# Side-chain edits in a minibinder against RimM

The target is ribosome maturation factor RimM.

Target sequence: MSNIVNNRFIEIGRFGRPRGLDGNIRFQPNENFIDGLFDQIDLFYMKNERSDLIPARIESYRVEKKRNQQTFFVKFDLIADRDDAQAAMNKALFAVNEELNQIKQEKDDSDSVDVTGYSIISDDTEIGLVLDVFENPAHPILEIKYQTGSLLIPFVDEYIDRVDHNSSTIHCKNLDQLIEEG

Starting binder sequence: PPGYFSERSRRRFLKLRKLYKFLSKKLLEKKGFDPAFADRAFDSLKPDGPAEESFRILQRAYLAIVEALSQ

Modelled complex:
Amino acid sequence: MSNIVNNRFIEIGRFGRPRGLDGNIRFQPNENFIDGLFDQIDLFYMKNERSDLIPARIESYRVEKKRNQQTFFVKFDLIADRDDAQAAMNKALFAVNEELNQIKQEKDDSDSVDVTGYSIISDDTEIGLVLDVFENPAHPILEIKYQTGSLLIPFVDEYIDRVDHNSSTIHCKNLDQLIEEG
Amino acid sequence: PPGYFSERSRRRFLKLRKLYKFLSKKLLEKKGFDPAFADRAFDSLKPDGPAEESFRILQRAYLAIVEALSQ
């Protein structure tokens, strides 16, 4: 079963049994969950009876680690009491996929990885390498070595499929829109 | 003279101006505005002053469009 609802949302785990009377509930994260996620993002999503994704804000959480097992206990605004928690049991919790990707990127960046020098791949072909990165509040812009000159690529989803830090490559798309005759 | 455009930085400026204009036109069209506004906002920005200030002005012009259209 796919854990992806659409391009914007991804399942990060499922609720378990209620804990206590105040809506606290066990949460079992899946492979998409990021360590520390609840410290960085407080707005998540749950499906209602019509499968519409509705916002759920986490108010608090704690982790109990016993005998090499972690158990999350979470409190969401939408789960006000034990009856709400019982109704939420076994339901999925979703996060915005872009927000997860931002955290993964920031975690990699805090390990001091600059993408300068990375290879640029387009249509499975290496076409250049990153010369410089222009920062701005809207988004970064990559300057890459391209043919005998350079090409500027906005670092946004329209042009960036993924960054692979293991191979020092950036996989790009739609670059024909940016390529200009000399 | 320090702080003025080299040949390389002039080419970089012109490429960046063109990119910001292109991105601004796409955003304007997506939001239902006349993309010609981007021509007016960017075509007057020239690499003929101190380079750092010129790049800052260019960046601010792009950011102003992005912020105005984020509403």

All structures and outcomes here are computed rather than measured, with each candidate judged by a score of its predicted interface.

## 1. L23T

In the starting design, our first reference, binder L23 on helix 1 rests against target P154. What happens with threonine there?

Prediction: The candidate scores far below the reference. It has no reliable modelled position, but threonine is probably too short and polar to cover the proline ring.

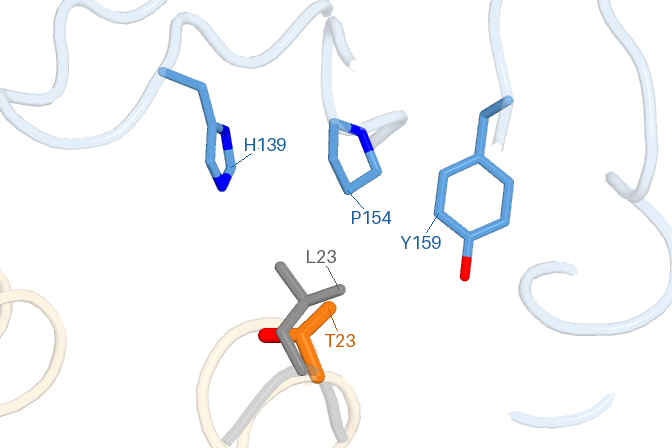
L23T near target H139, P154 and Y159, with the old side chain gray, the new one orange and target residues blue. Throughout, dashed lines are the polar contacts of just the one model drawn; the text goes by what most predictions agree on, which may be fewer bonds.

## 2. K26W

Binder K26, on helix 1, forms a salt bridge with target E158 and hydrogen bonds with Y159 and Q177. How does tryptophan compare?

Prediction: Computed binding goes down, and the binder's placement is uncertain. A bulky, neutral ring presumably cannot replace lysine's charged tip among these polar partners.

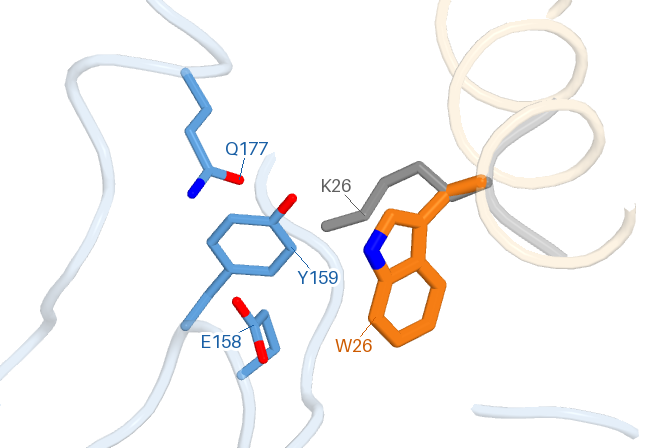
K26W with target E158, Y159 and Q177.

## 3. Q59K

On helix 3, binder Q59 hydrogen-bonds to the backbone of target E135 and touches N136. What does lysine do?

Prediction: It comes out behind, with no dependable model of the complex. Glutamine's neutral amide may fit this stretch better than a longer, charged side chain.

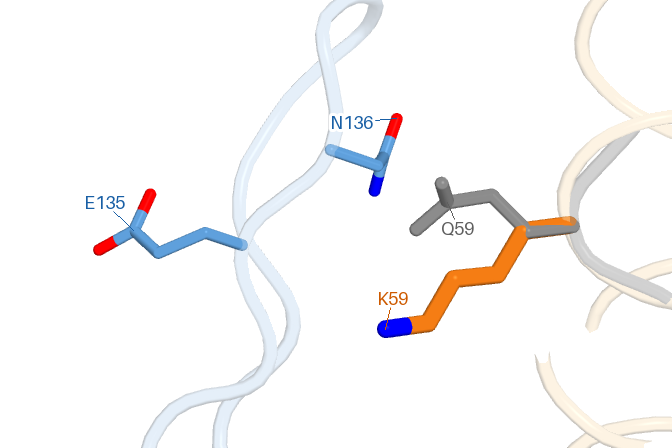
Q59K laid onto the reference's pose, with target E135 and N136.

## 4. L16E

Binder L16, on helix 1, touches target L152. What follows from making it glutamate?

Prediction: The score is about level, and the edit is not kept. E16 meets target F134 and L152, perhaps using its carbon stem in place of leucine. Elsewhere, binder F22 reaches target Q177 and binder Y62 reaches target A138, while binder Q59 loses its bond to target E135.

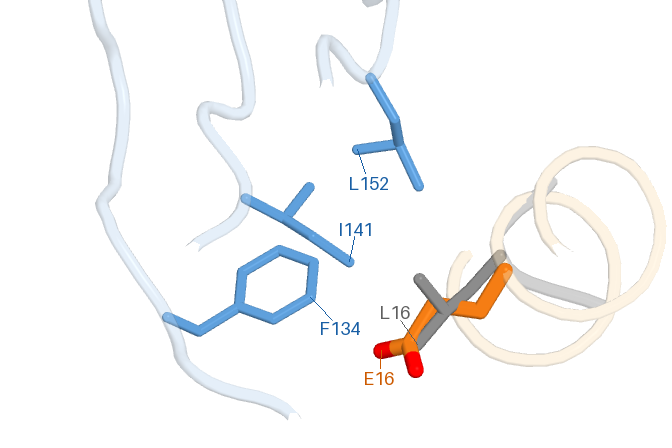
L16E with target F134, I141 and L152.

## 5. Y62M

Binder Y62, on helix 3, lies against target H139 and hydrogen-bonds to it. How does methionine fare?

Prediction: It is far inferior by the score, and the binder cannot be placed with confidence. Methionine lacks both the ring and the hydroxyl that likely hold the histidine.

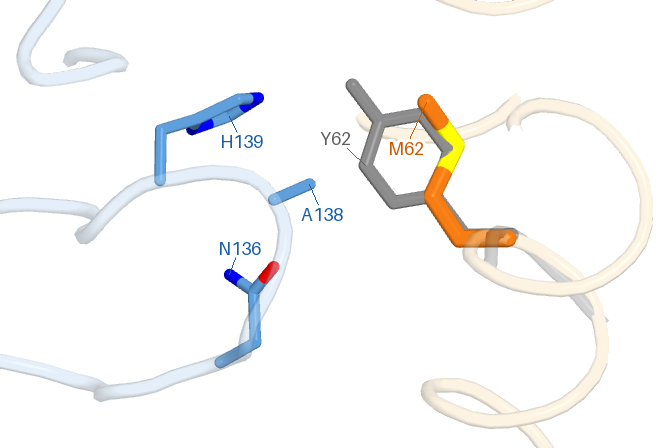
Y62M laid onto the reference's pose, with target N136, A138 and H139.

## 6. L23A

What if binder L23, the partner of target P154, becomes alanine?

Prediction: Computed binding falls sharply, and no trustworthy arrangement emerges. Alanine is nonpolar but tiny, which suggests that this position needs reach.

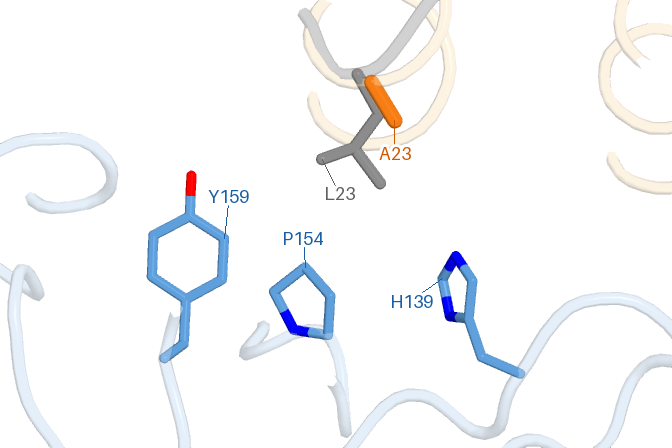
L23A laid onto the reference's pose, with target H139, P154 and Y159.

## 7. L63A

Binder L63, on helix 3, contacts the target loop at P137 and A138. What does alanine do here?

Prediction: The candidate scores above the reference and replaces it. A63 touches only target P137, but binder L16 gains target F134 and I141, and binder Y20 hydrogen-bonds to target N136. Less bulk against the loop may let helix 1 settle closer.

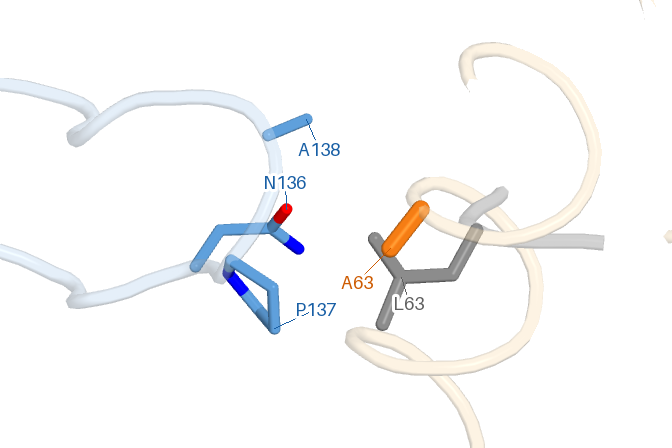
L63A with target N136, P137 and A138.

## 8. R60N

Binder R60, on helix 3, has no consistent contact with the target. How does asparagine compare?

Prediction: It comes out ahead and joins L63A in the reference. N60 has no lasting target partner either, so the contacts do not explain the gain.

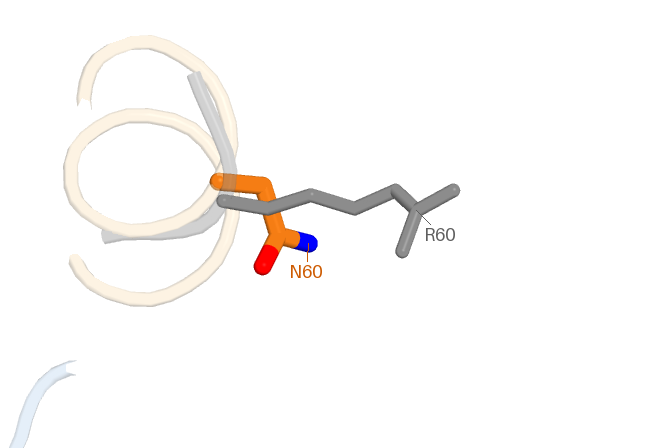
R60N, with no target residue near enough to draw.

## 9. L19Y

Binder L19, on helix 1, sits against target I141, L152 and P154. What is the effect of tyrosine?

Prediction: The score drops far below the reference, leaving the complex's geometry in doubt. A large ring with a polar tip probably crowds this nonpolar patch.

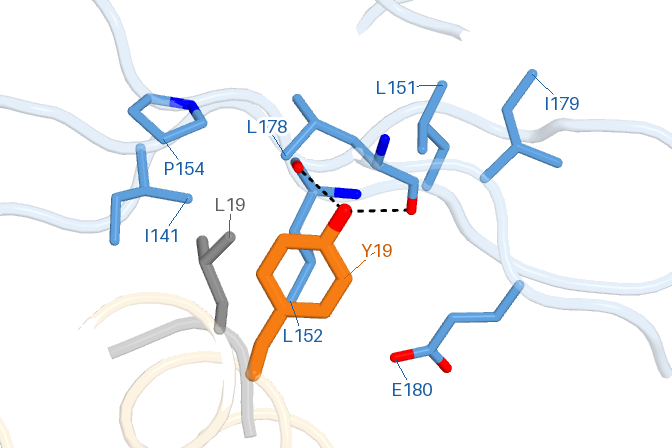
L19Y with target I141, L152, P154, L178 and their neighbors.

## 10. Y20L/F22Y

On helix 1, binder Y20 hydrogen-bonds to target N136 and touches I141, while binder F22 touches target L178 and E181. What happens when they become leucine and tyrosine, respectively?

Prediction: Computed binding goes up, and both edits enter the reference. L20 only grazes target I141, Y22 keeps target L178, and binder L19 loses target I141. These sparser contacts do not account for the gain, and neither edit can be credited alone.

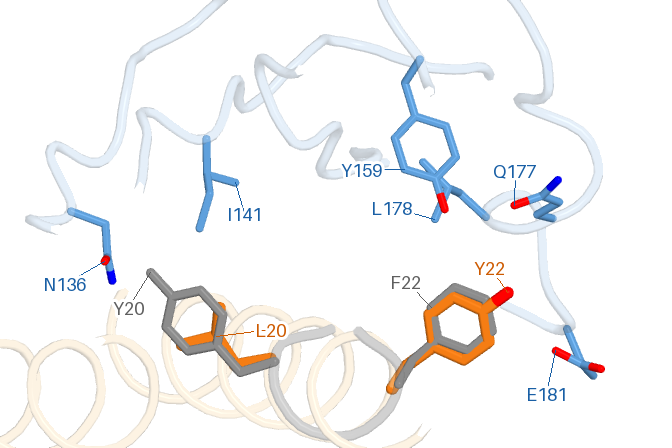
Y20L/F22Y with target N136, I141, Y159, Q177, L178 and E181.

## 11. L16A

Binder L16 now nestles among target F134, I141 and L152. How does alanine fare?

Prediction: It comes out far behind. A16 merely brushes target L152. Although binder L20 gains target I141, binder F55 leaves target F134, and the backbone of binder Q59 loses its bond to target N136. Hollowing out this hydrophobic cluster seems to loosen helix 3 too.

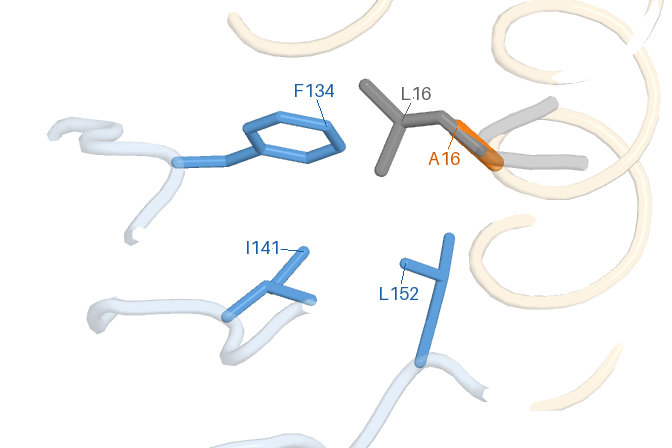
L16A with target F134, I141 and L152.

## 12. K15M

Binder K15, on helix 1, hydrogen-bonds to the side chain and backbone of target S150. What does methionine do?

Prediction: Computed binding is essentially unchanged, and the reference stays. M15 lies against target S150 and L152, so nonpolar contact may offset the lost hydrogen bonds.

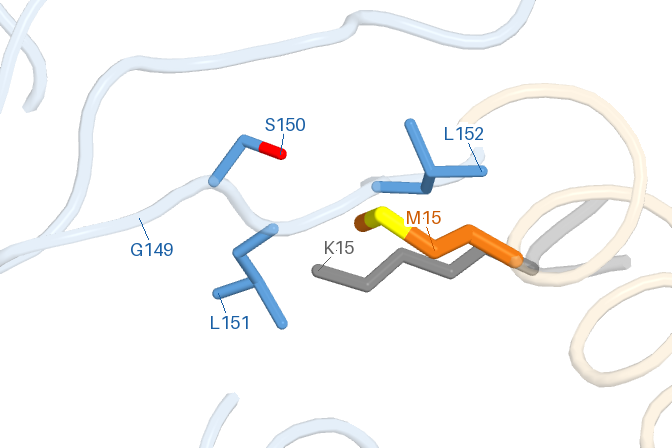
K15M with target G149, S150, L151 and L152.

## 13. Y62H

Binder Y62 now touches target A138 and H139, hydrogen-bonding to the latter. How does histidine compare?

Prediction: It is inferior by the score. H62 still touches target H139 but bonds to N136 instead, and binder Q59 loses its backbone bond to that asparagine. Despite some added packing elsewhere, tyrosine's longer reach appears to suit this loop better.

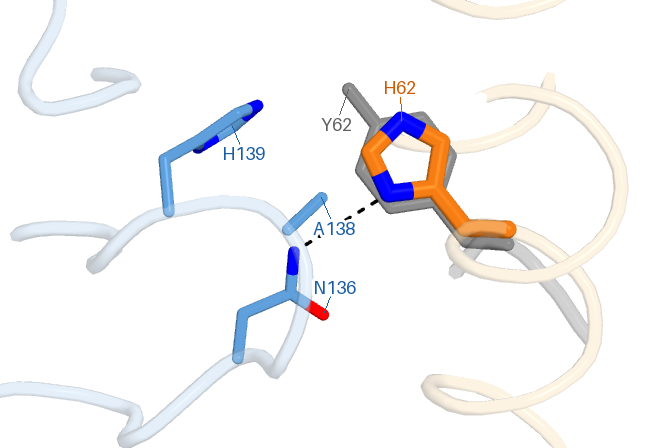
Y62H with target N136, A138 and H139.

## 14. L23I

What happens when binder L23, still against target P154, becomes its isomer isoleucine?

Prediction: The candidate scores below the reference. I23 keeps target P154 and binder L20 gains target I141, but binder Q59 loses its hydrogen bonds to target N136. Branching nearer the backbone may alter how the binder sits, so shape likely matters alongside size.

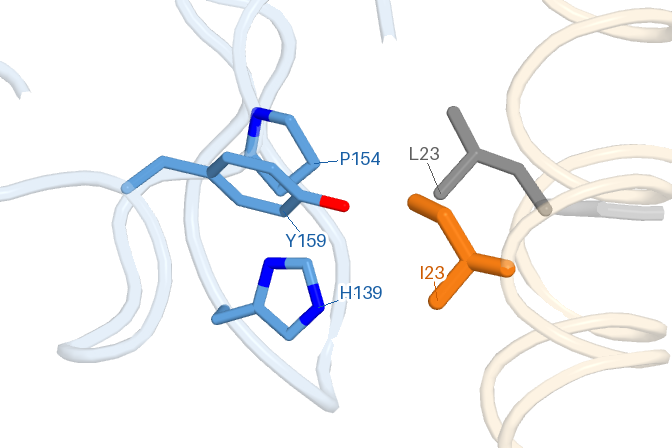
L23I with target H139, P154 and Y159.

## 15. R8N

Binder R8, on helix 1, makes glancing contact with target E143. What follows from asparagine?

Prediction: The two designs score about alike, and R8 stays. N8 has no persistent target contact, suggesting that the arginine contributes little.

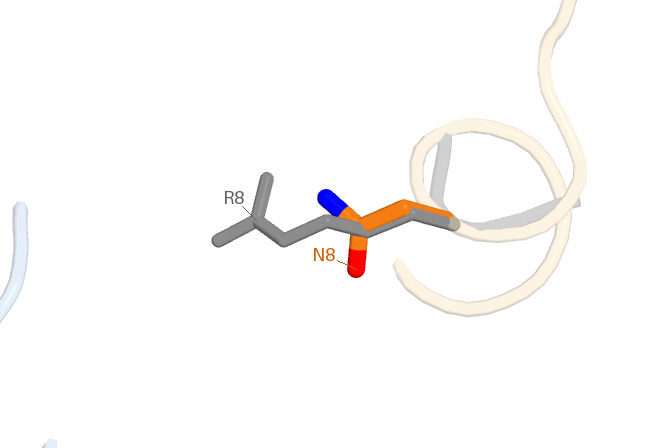
R8N, with the reference laid onto the candidate's pose and no target residue near enough to draw.

## 16. L16E

In the current reference, binder L16 contacts target F134, I141 and L152. What does glutamate do in this setting?

Prediction: Computed binding goes down. The binder shifts, and E16 retains only target F134. Binder R12 loses target F134 and its salt bridges to D132 and E143, while binder K15 pairs with target E143 instead. Position 16 has more nonpolar partners to lose than in candidate 4, which may explain why a charge is now costly.

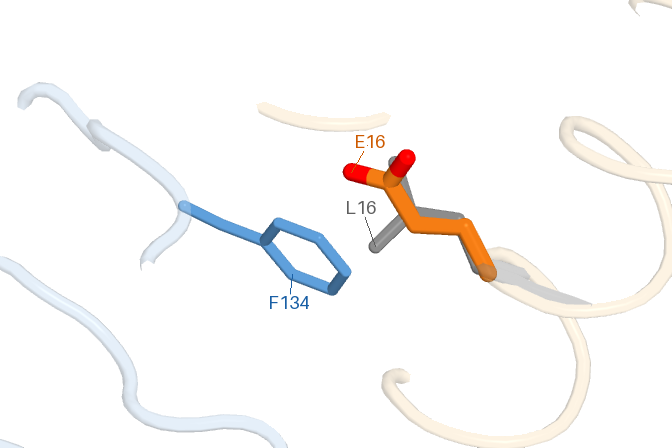
L16E with target F134, the reference laid onto the candidate's pose.

## 17. K18N

Binder K18, on helix 1, skims target E181. How does asparagine fare?

Prediction: It comes out roughly even and is not carried forward. N18 just reaches target G182, so this position is probably peripheral.

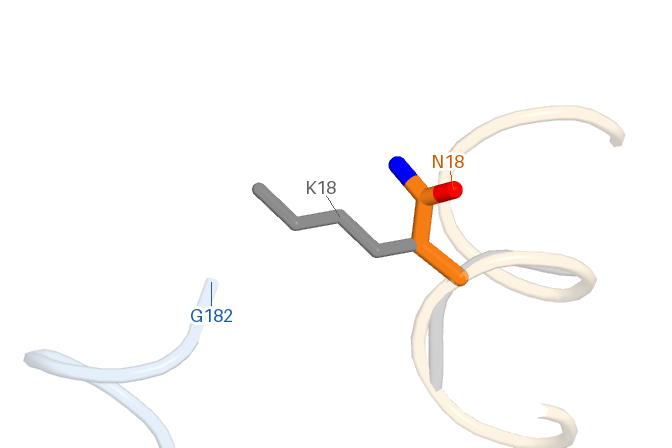
K18N with target G182, the reference laid onto the candidate's pose.

## What RimM wants from a binder

The best design carries Y20L/F22Y/R60N/L63A. It scores far above the start, and its interface is predicted with confidence.

Final binder sequence: PPGYFSERSRRRFLKLRKLLKYLSKKLLEKKGFDPAFADRAFDSLKPDGPAEESFRILQNAYAAIVEALSQ

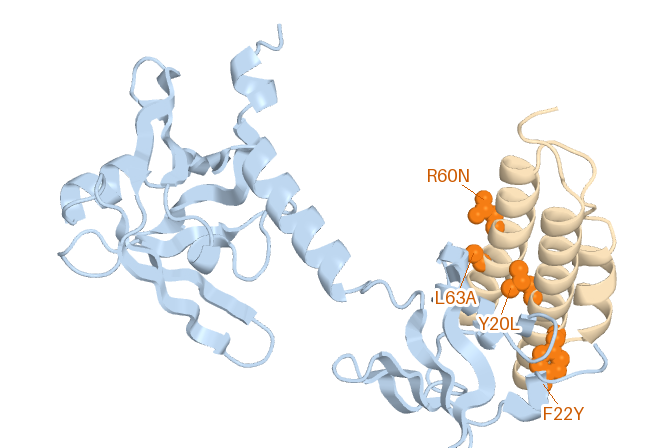
The final complex, with the target pale blue, the binder pale orange and side chains that differ from the start as orange spheres.

On helix 1, the predictions favor leucines at binder positions 16, 19 and 23, covering target F134, I141, L152 and P154. Positive residues flank them: binder K26 pairs with target E158, and binder R12, never edited, pairs with target D132 and E143. Binder L20 and Y22 are favored as a pair, while positions 8, 15 and 18 tolerate the edits tried.

On helix 3, the predictions favor binder Q59 for hydrogen bonds to target E135 and N136, binder Y62 against target H139, and a small alanine at binder position 63 beside target P137. Binder N60 is preferred without an evident contact.

They weigh against shrinking binder L16 or L23, branching position 23 near the backbone, putting a bulky ring at 19 or 26, placing lysine at 59, or shortening Y62. They also disfavor a negative charge at 16 once its hydrophobic cluster has formed.